A glutamine on a β-strand of the target is touched by all three CDRs of the starting nanobody, making it the hub of the binding site. The target is an Ig-like domain of mouse mucosal addressin cell adhesion molecule 1 (MAdCAM-1). All structures described here, and all gains and losses in binding, are computational estimates rather than measurements.

Target sequence: QSFQVNPPESEVAVAMGTSLQITCSMSCDEGVARVHWRGLDTSLGSVQTLPGSSILSVRGMLSDTGTPVCVGSCGSRSFQHSVKILVY

Starting nanobody: QVQLQESGGGLVQAGGSLRLSCTTSGFTSSLYVVSWFRQAPGEEREFVGAILNLVDFEYYADSVKGRFTISRDNAKNTFYLQMNSLKTEDTAVYYCAASSSTYADFTDEKGYDYWGQGTQVTVSS

Numbering is sequential along each chain, and all mutations are in the binder. Its CDR3 runs alongside the target strand, with Thr102, Ala104 and Phe106 forming backbone hydrogen bonds to target Ser82, Gln80 and Ser78, respectively. CDR2 covers a neighbouring patch around target Arg38, Val69 and Val71. Each step modifies the incumbent, the best design so far, and is judged against it.

## Step 1: positions 55 and 106

Val55Leu+Phe106Ser is expected to lower affinity for the target sharply. In the incumbent, Val55 rests on target Arg38, Gly39 and Val69, while Phe106 lies against target Val71 and Ser78 through Gln80. The variant cannot be placed reliably. Losing the aromatic ring is a plausible cause, but the mutations are not separated.

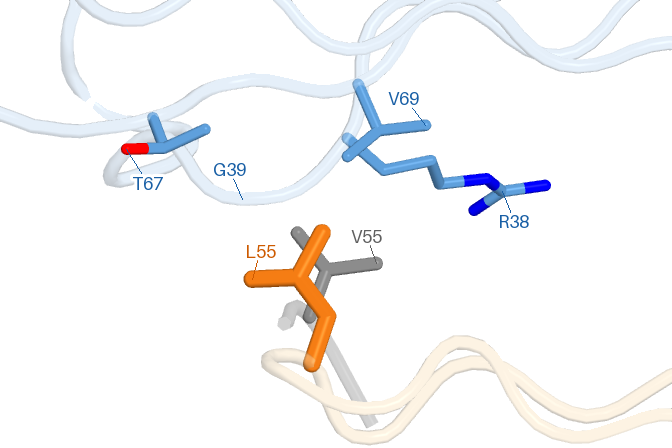
Val55Leu overlaid on the incumbent's pose near target Arg38, Gly39 and Val69, with the old side chain gray, the new one orange and target residues blue. Only one of the repeated predictions is pictured each time, with dashes for its possible hydrogen bonds; the description keeps to bonds found in a majority of the models.

## Step 2: positions 105 and 106

With Asp105Gln+Phe106Ser, the binder is predicted to grip the target far worse, and its pose is uncertain. Neutral glutamine cannot reproduce the salt bridge from Asp105 to target Arg77. Serine again removes the ring at 106, which adds to the suspicion that this nonpolar surface matters.

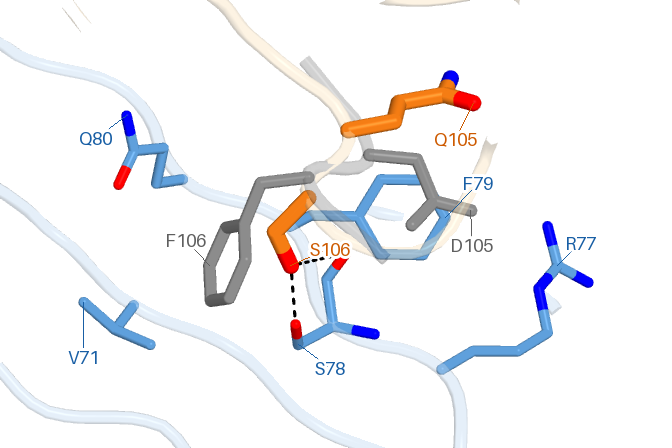
Asp105Gln+Phe106Ser beside target Val71, Arg77 and Phe79.

## Step 3: positions 52 and 59

Leu52Asn+Tyr59Ala is evaluated, and the result is modelled as a much looser binder than the incumbent. Leu52 originally touches target Gln80, and Tyr59 both contacts and hydrogen-bonds to target Ser78. Asparagine is more polar than leucine and alanine lacks tyrosine's reach, so both supports may weaken, although no dependable pose confirms this.

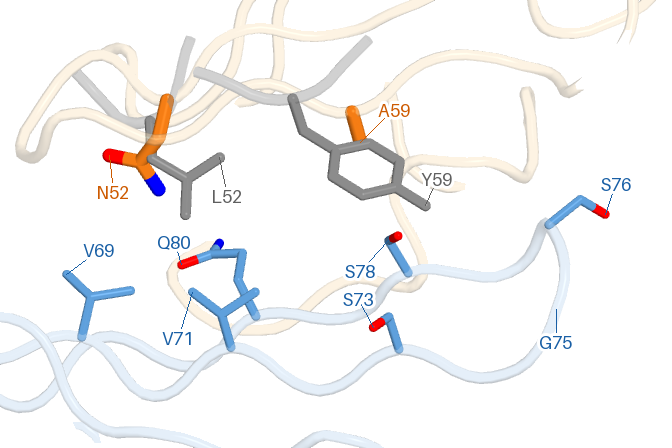
Leu52Asn+Tyr59Ala near target Val71, Ser78 and Gln80.

## Step 4: positions 57 and 103

For Phe57Tyr+Tyr103Thr, the predicted direction of binding is upward. Tyr57 keeps the ring's contacts with target Arg38 and Val71 and adds target His36. Thr103 still touches target Phe3, but trades tyrosine's hydrogen bond to that residue's backbone for one to target His81. Binder Thr102 also gains a backbone hydrogen bond with target Gln80, suggesting that a smaller neighbour lets CDR3 settle against the strand. Both mutations are carried forward and share the credit.

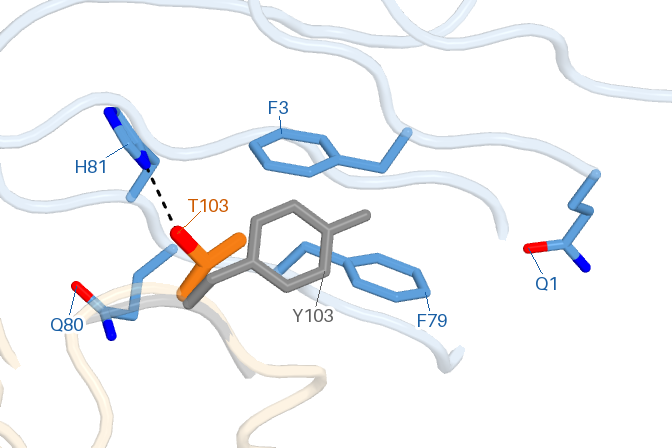
Tyr103Thr beside target Phe3, Gln80 and His81.

## Step 5: positions 55 and 103

Val55Ile+Thr103Ile is likely a major setback, and yields no trustworthy pose. Isoleucine at 103 keeps threonine's branched shape but lacks the hydroxyl for bonding to target His81. That loss may matter more than the extra carbon at 55, where valine contacts target Arg38 and Val69.

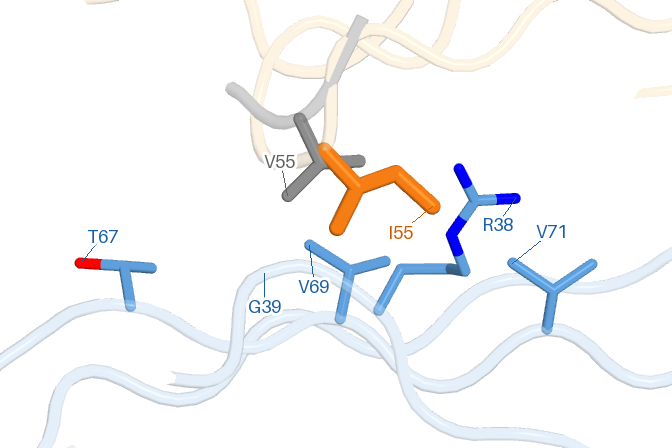
Val55Ile overlaid on the incumbent's pose near target Arg38, Gly39 and Val69.

## Step 6: positions 32, 52 and 59

Tyr32Thr+Leu52Phe+Tyr59Phe is expected to reduce affinity greatly. The mutations shorten the side chain resting on target Ser82, enlarge the one against target Gln80, and remove the hydroxyl from the ring that bonds to target Ser78. With the complex poorly defined, their separate costs are unknown.

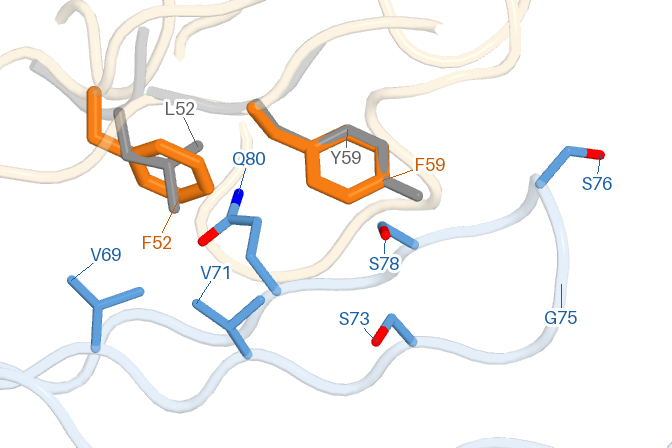
Leu52Phe+Tyr59Phe near target Val71, Ser78 and Gln80.

## Step 7: positions 52, 101 and 102

With Leu52Tyr+Ser101Ile+Thr102Ala, the modelled grip is far weaker, and no clear binding mode emerges. All three original residues engage target Gln80, and Thr102 also meets target Ser10 and Ser82. Backbone hydrogen bonds can survive substitution in principle, but two larger side chains may crowd this closely surrounded glutamine.

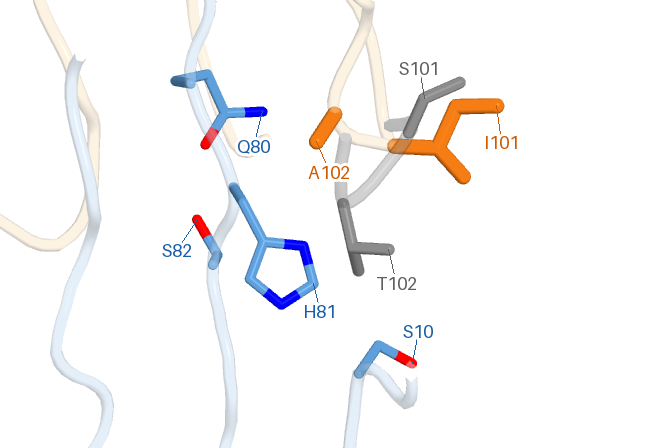
Ser101Ile+Thr102Ala overlaid on the incumbent's pose near target Ser10, Gln80 and Ser82.

## Step 8: positions 103 and 106

Thr103Ala+Phe106Pro gives a binder computed to be much looser than the incumbent, with no reliable placement. Alanine has no hydroxyl to offer target His81. Proline lacks both the aromatic ring and a backbone NH, so it probably disturbs the pairing with target Ser78 as well as the packing on target Val71.

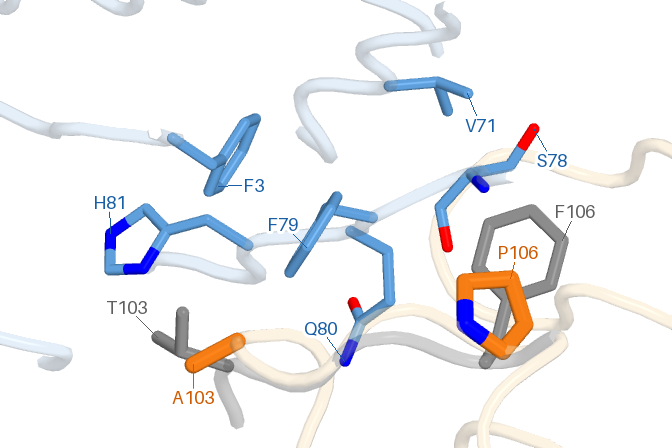
Thr103Ala+Phe106Pro overlaid on the incumbent's pose near target Val71, Ser78 and His81.

## Step 9: positions 101, 106 and 107

For Ser101Leu+Phe106Tyr+Thr107Tyr, predicted binding moves steeply downward. In the incumbent, Ser101 hydrogen-bonds with target Gln80, and the other two with target Ser78. Every replacement adds bulk where CDR3 lies close to the strand, so crowding is plausible, though the pose is too uncertain to show it.

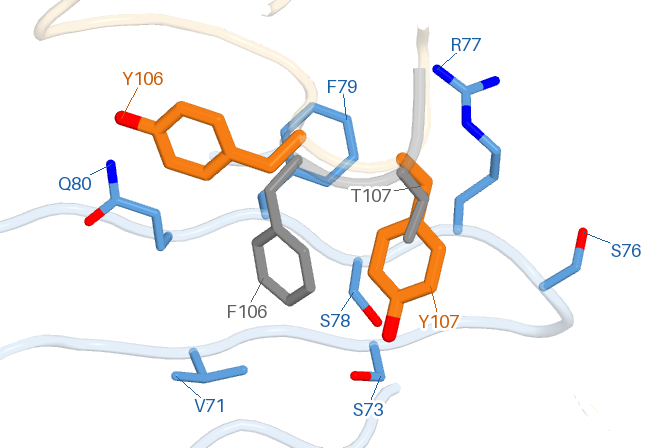
Phe106Tyr+Thr107Tyr overlaid on the incumbent's pose near target Val71, Arg77 and Ser78.

## Step 10: positions 55 and 103

Val55Leu+Thr103Ile is likely a large setback, again without a credible pose. Leucine changes the shape presented to target Arg38 and Val69, and isoleucine removes the polar partner of target His81. Thr103Ile is shared with step 5, which implicates it without isolating it.

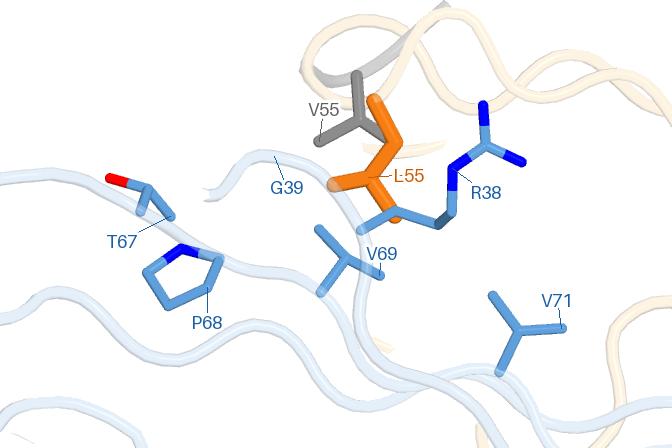
Val55Leu overlaid on the incumbent's pose near target Arg38, Thr67 and Val69.

## Step 11: positions 54, 101 and 106

Leu54Trp+Ser101Thr+Phe106Pro is expected to lower affinity severely. A bulky indole replaces the leucine on target Thr67, and a methyl group is added near target Gln80. The variant's position is unresolved, but proline's poor suitability for pairing with target Ser78 is again a reasonable explanation.

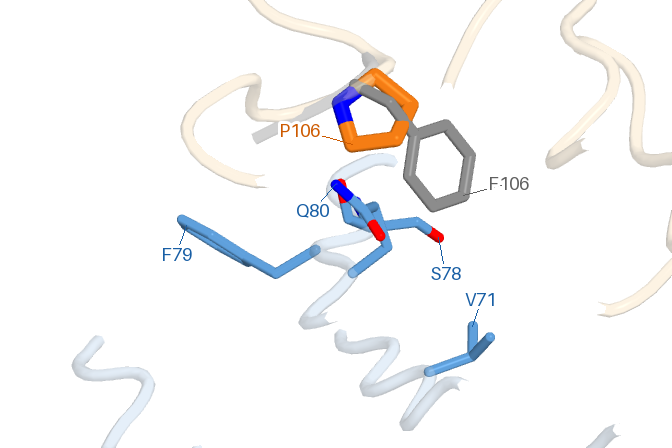
Phe106Pro overlaid on the incumbent's pose near target Val71, Ser78 and Phe79.

## Step 12: positions 52 and 103

With Leu52Asn+Thr103Ala, the binder is predicted to hold the target far less well, and its pose shifts. Residue 52 leaves target Gln80 to hydrogen-bond with target Ser78, while residue 103 moves from target Phe3 and His81 to Phe79. Binder Tyr32 loses target Ser82, and binder Val33 loses target Gln80. The new contacts apparently do not compensate for the original arrangement.

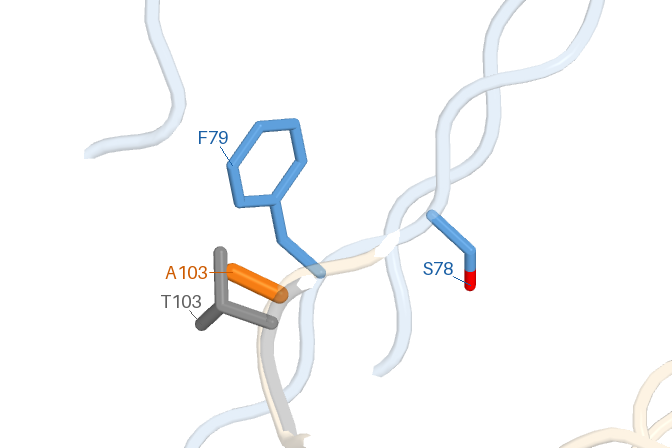
Thr103Ala near target Ser78 and Phe79, with the incumbent overlaid on the new pose.

## Step 13: positions 104 and 106

Ala104Gly+Phe106Leu gives a binder computed to be tighter than the incumbent. Both positions keep their backbone bonds, to target Gln80 and Ser78 respectively, and Leu106 still lies along the strand, though it no longer reaches target Val71. Binder Tyr57 leaves target His36 and Arg38 and takes over the hydrogen bond to target Ser78 from Tyr59, which now engages target Ser73 and Gly75. Glycine may ease the backbone fit while leucine preserves enough nonpolar contact. Both mutations are carried forward.

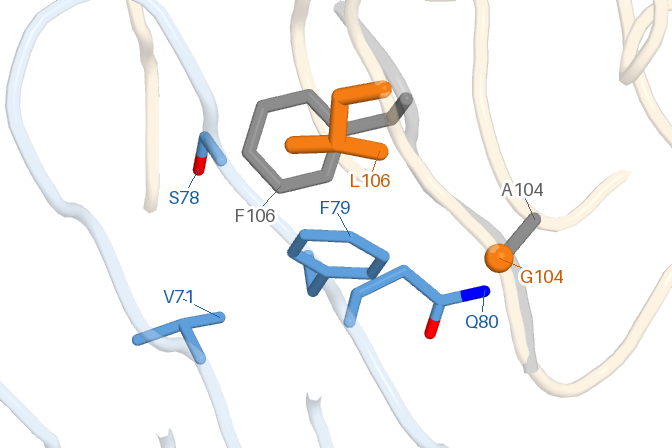
Ala104Gly+Phe106Leu beside target Val71, Ser78, Phe79 and Gln80.

## Step 14: positions 55 and 104

For Val55Glu+Gly104Tyr, predicted binding falls sharply. In a shifted pose, Glu55 gives up valine's contact with target Val69 and forms salt bridges with target Arg34 and Arg38. The backbone at 104 now pairs with target Ser78 instead of Gln80, and binder Val33 and Leu52 also lose that glutamine. Attractive charge pairs seem unable to repay a slip in strand register.

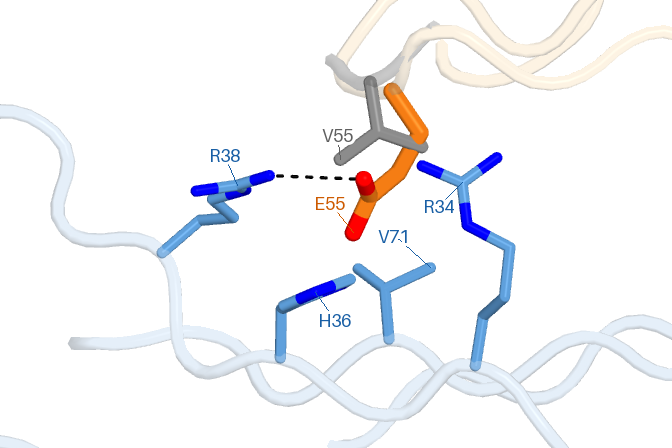
Val55Glu near target Arg34, His36 and Arg38, with the incumbent overlaid on the new pose.

## Step 15: positions 103 and 104

Thr103Tyr+Gly104Ser is likely a severe setback. The binder shifts, and Tyr103 only grazes the strand, without threonine's bond to target His81. Ser104 touches target Phe79 but lacks glycine's backbone pairing with target Gln80. Tyrosine is accommodated at 103 in the starting design, so the penalty probably depends on its neighbours.

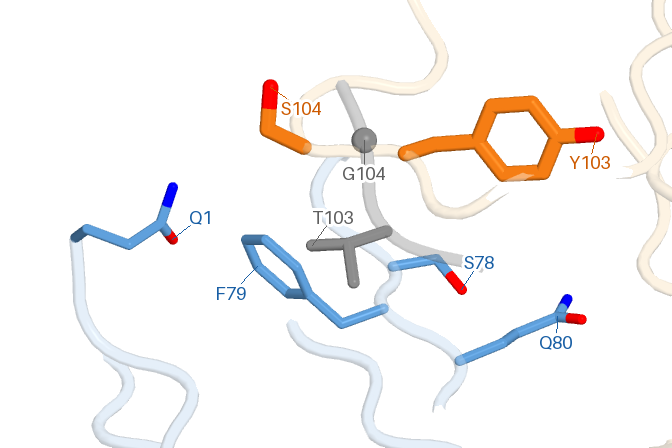
Thr103Tyr+Gly104Ser near target Ser78, Phe79 and Gln80, with the incumbent overlaid on the new pose.

## Step 16: positions 55, 105 and 106

Val55Ile+Asp105Glu+Leu106Phe is expected to raise affinity. Ile55 adds target Gly39 to valine's contacts, the longer Glu105 lies against target Arg77 while keeping the salt bridge, and Phe106 regains target Val71. Binder Tyr57 returns to target Arg38 and binder Thr107 to target Ser78, although the CDR2 hydrogen bonds gained in step 13 disappear. Each mutation extends contact without changing chemical character, which may explain their joint benefit. All three are carried forward.

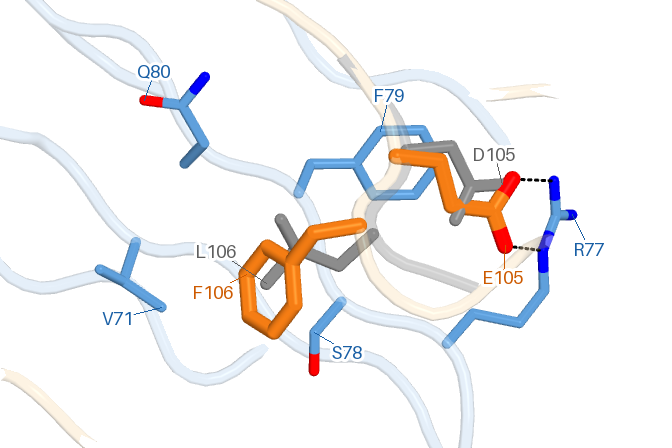
Asp105Glu+Leu106Phe beside target Val71, Arg77 and Phe79.

## Step 17: positions 55 and 106

With Ile55Trp+Phe106Ser, the modelled grip is worse. Trp55 keeps target Val69 but leaves target Arg38 and Gly39 for Leu40, Thr67 and Ser82. Ser106 retains the backbone pairing and adds hydrogen bonds to target Ser78 and Gln80, yet the ring's packing is gone, and binder Ser101 and Thr102 lose their bonds to target Gln80. The added polar contacts appear to be an incomplete substitute.

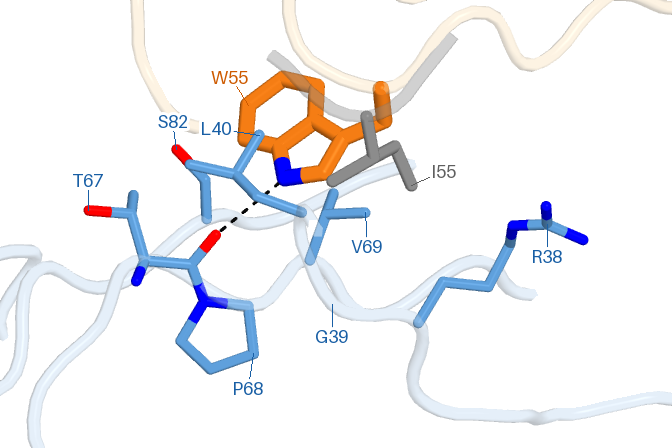
Ile55Trp among target Arg38, Leu40, Thr67, Val69 and Ser82.

## Step 18: positions 55 and 106

Ile55Val+Phe106Pro is evaluated, and the result is predicted to be a far looser binder than the incumbent. Val55 touches the same target residues as isoleucine. Pro106 still meets target Phe79 and Gln80, but loses target Val71 and the backbone bond with target Ser78. This contrast points to proline as the likelier cause.

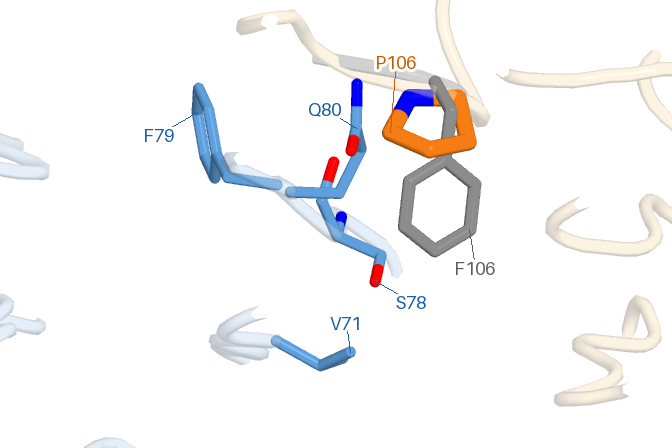
Phe106Pro beside target Val71, Ser78, Phe79 and Gln80.

## Step 19: positions 33 and 106

For Val33Gln+Phe106Asn, the computed direction of binding is strongly downward, and no convincing pose is found. Both original side chains present nonpolar surface to target Gln80. Replacing them with amides probably sacrifices that packing and introduces groups that are costly to remove from water.

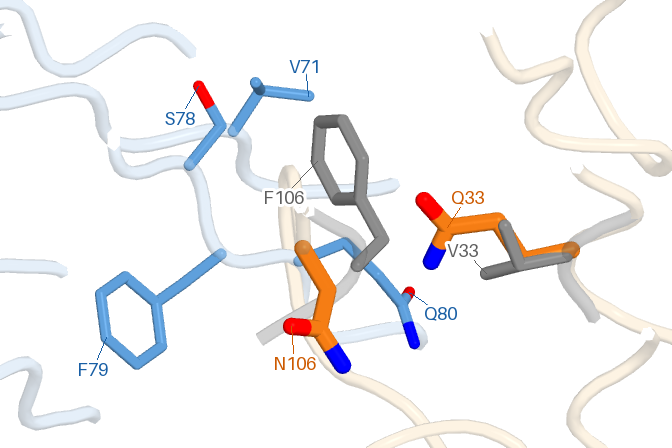
Val33Gln+Phe106Asn overlaid on the incumbent's pose near target Val71 and Gln80.

## The resulting design

The best design is that of step 16, which is predicted to bind far better than the start and has a confidently modelled interface. Its net mutations are Val55Ile+Phe57Tyr+Tyr103Thr+Ala104Gly+Asp105Glu.

Final sequence: QVQLQESGGGLVQAGGSLRLSCTTSGFTSSLYVVSWFRQAPGEEREFVGAILNLIDYEYYADSVKGRFTISRDNAKNTFYLQMNSLKTEDTAVYYCAASSSTTGEFTDEKGYDYWGQGTQVTVSS

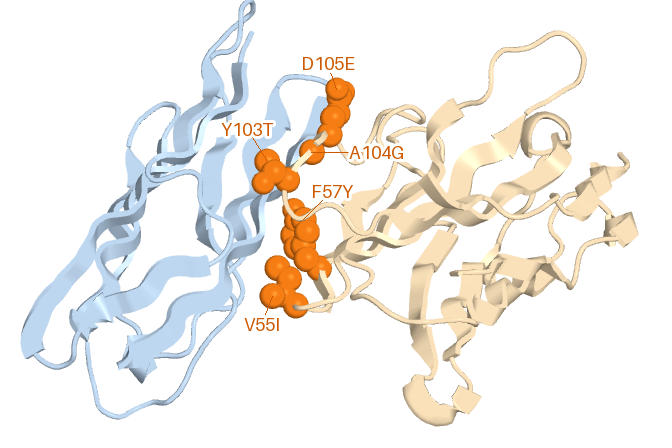
The final complex, with the target pale blue, the binder pale orange and side chains that differ from the start as orange spheres.

The predictions favor a CDR3 whose positions 102, 104 and 106 pair in register with target Ser82, Gln80 and Ser78. Because mutations always come in groups here, individual side-chain preferences are inferences. The favored set is threonine at 103 to bond with target His81, glycine at 104, an acid at 105 for target Arg77, and a sizeable hydrophobe at 106, where leucine serves but phenylalanine also reaches target Val71.

Around this core, the predictions favor keeping binder Val33 and Leu52 against target Gln80, a branched aliphatic residue at 55 on target Arg38 and Val69, and tyrosines at 57 and 59 facing target Val71 and Ser78. They disfavor combinations that put proline or a small polar residue at 106, a nonpolar residue at 103, or extra bulk at 52, 101 or 104, as well as new salt bridges that come at the cost of the strand register.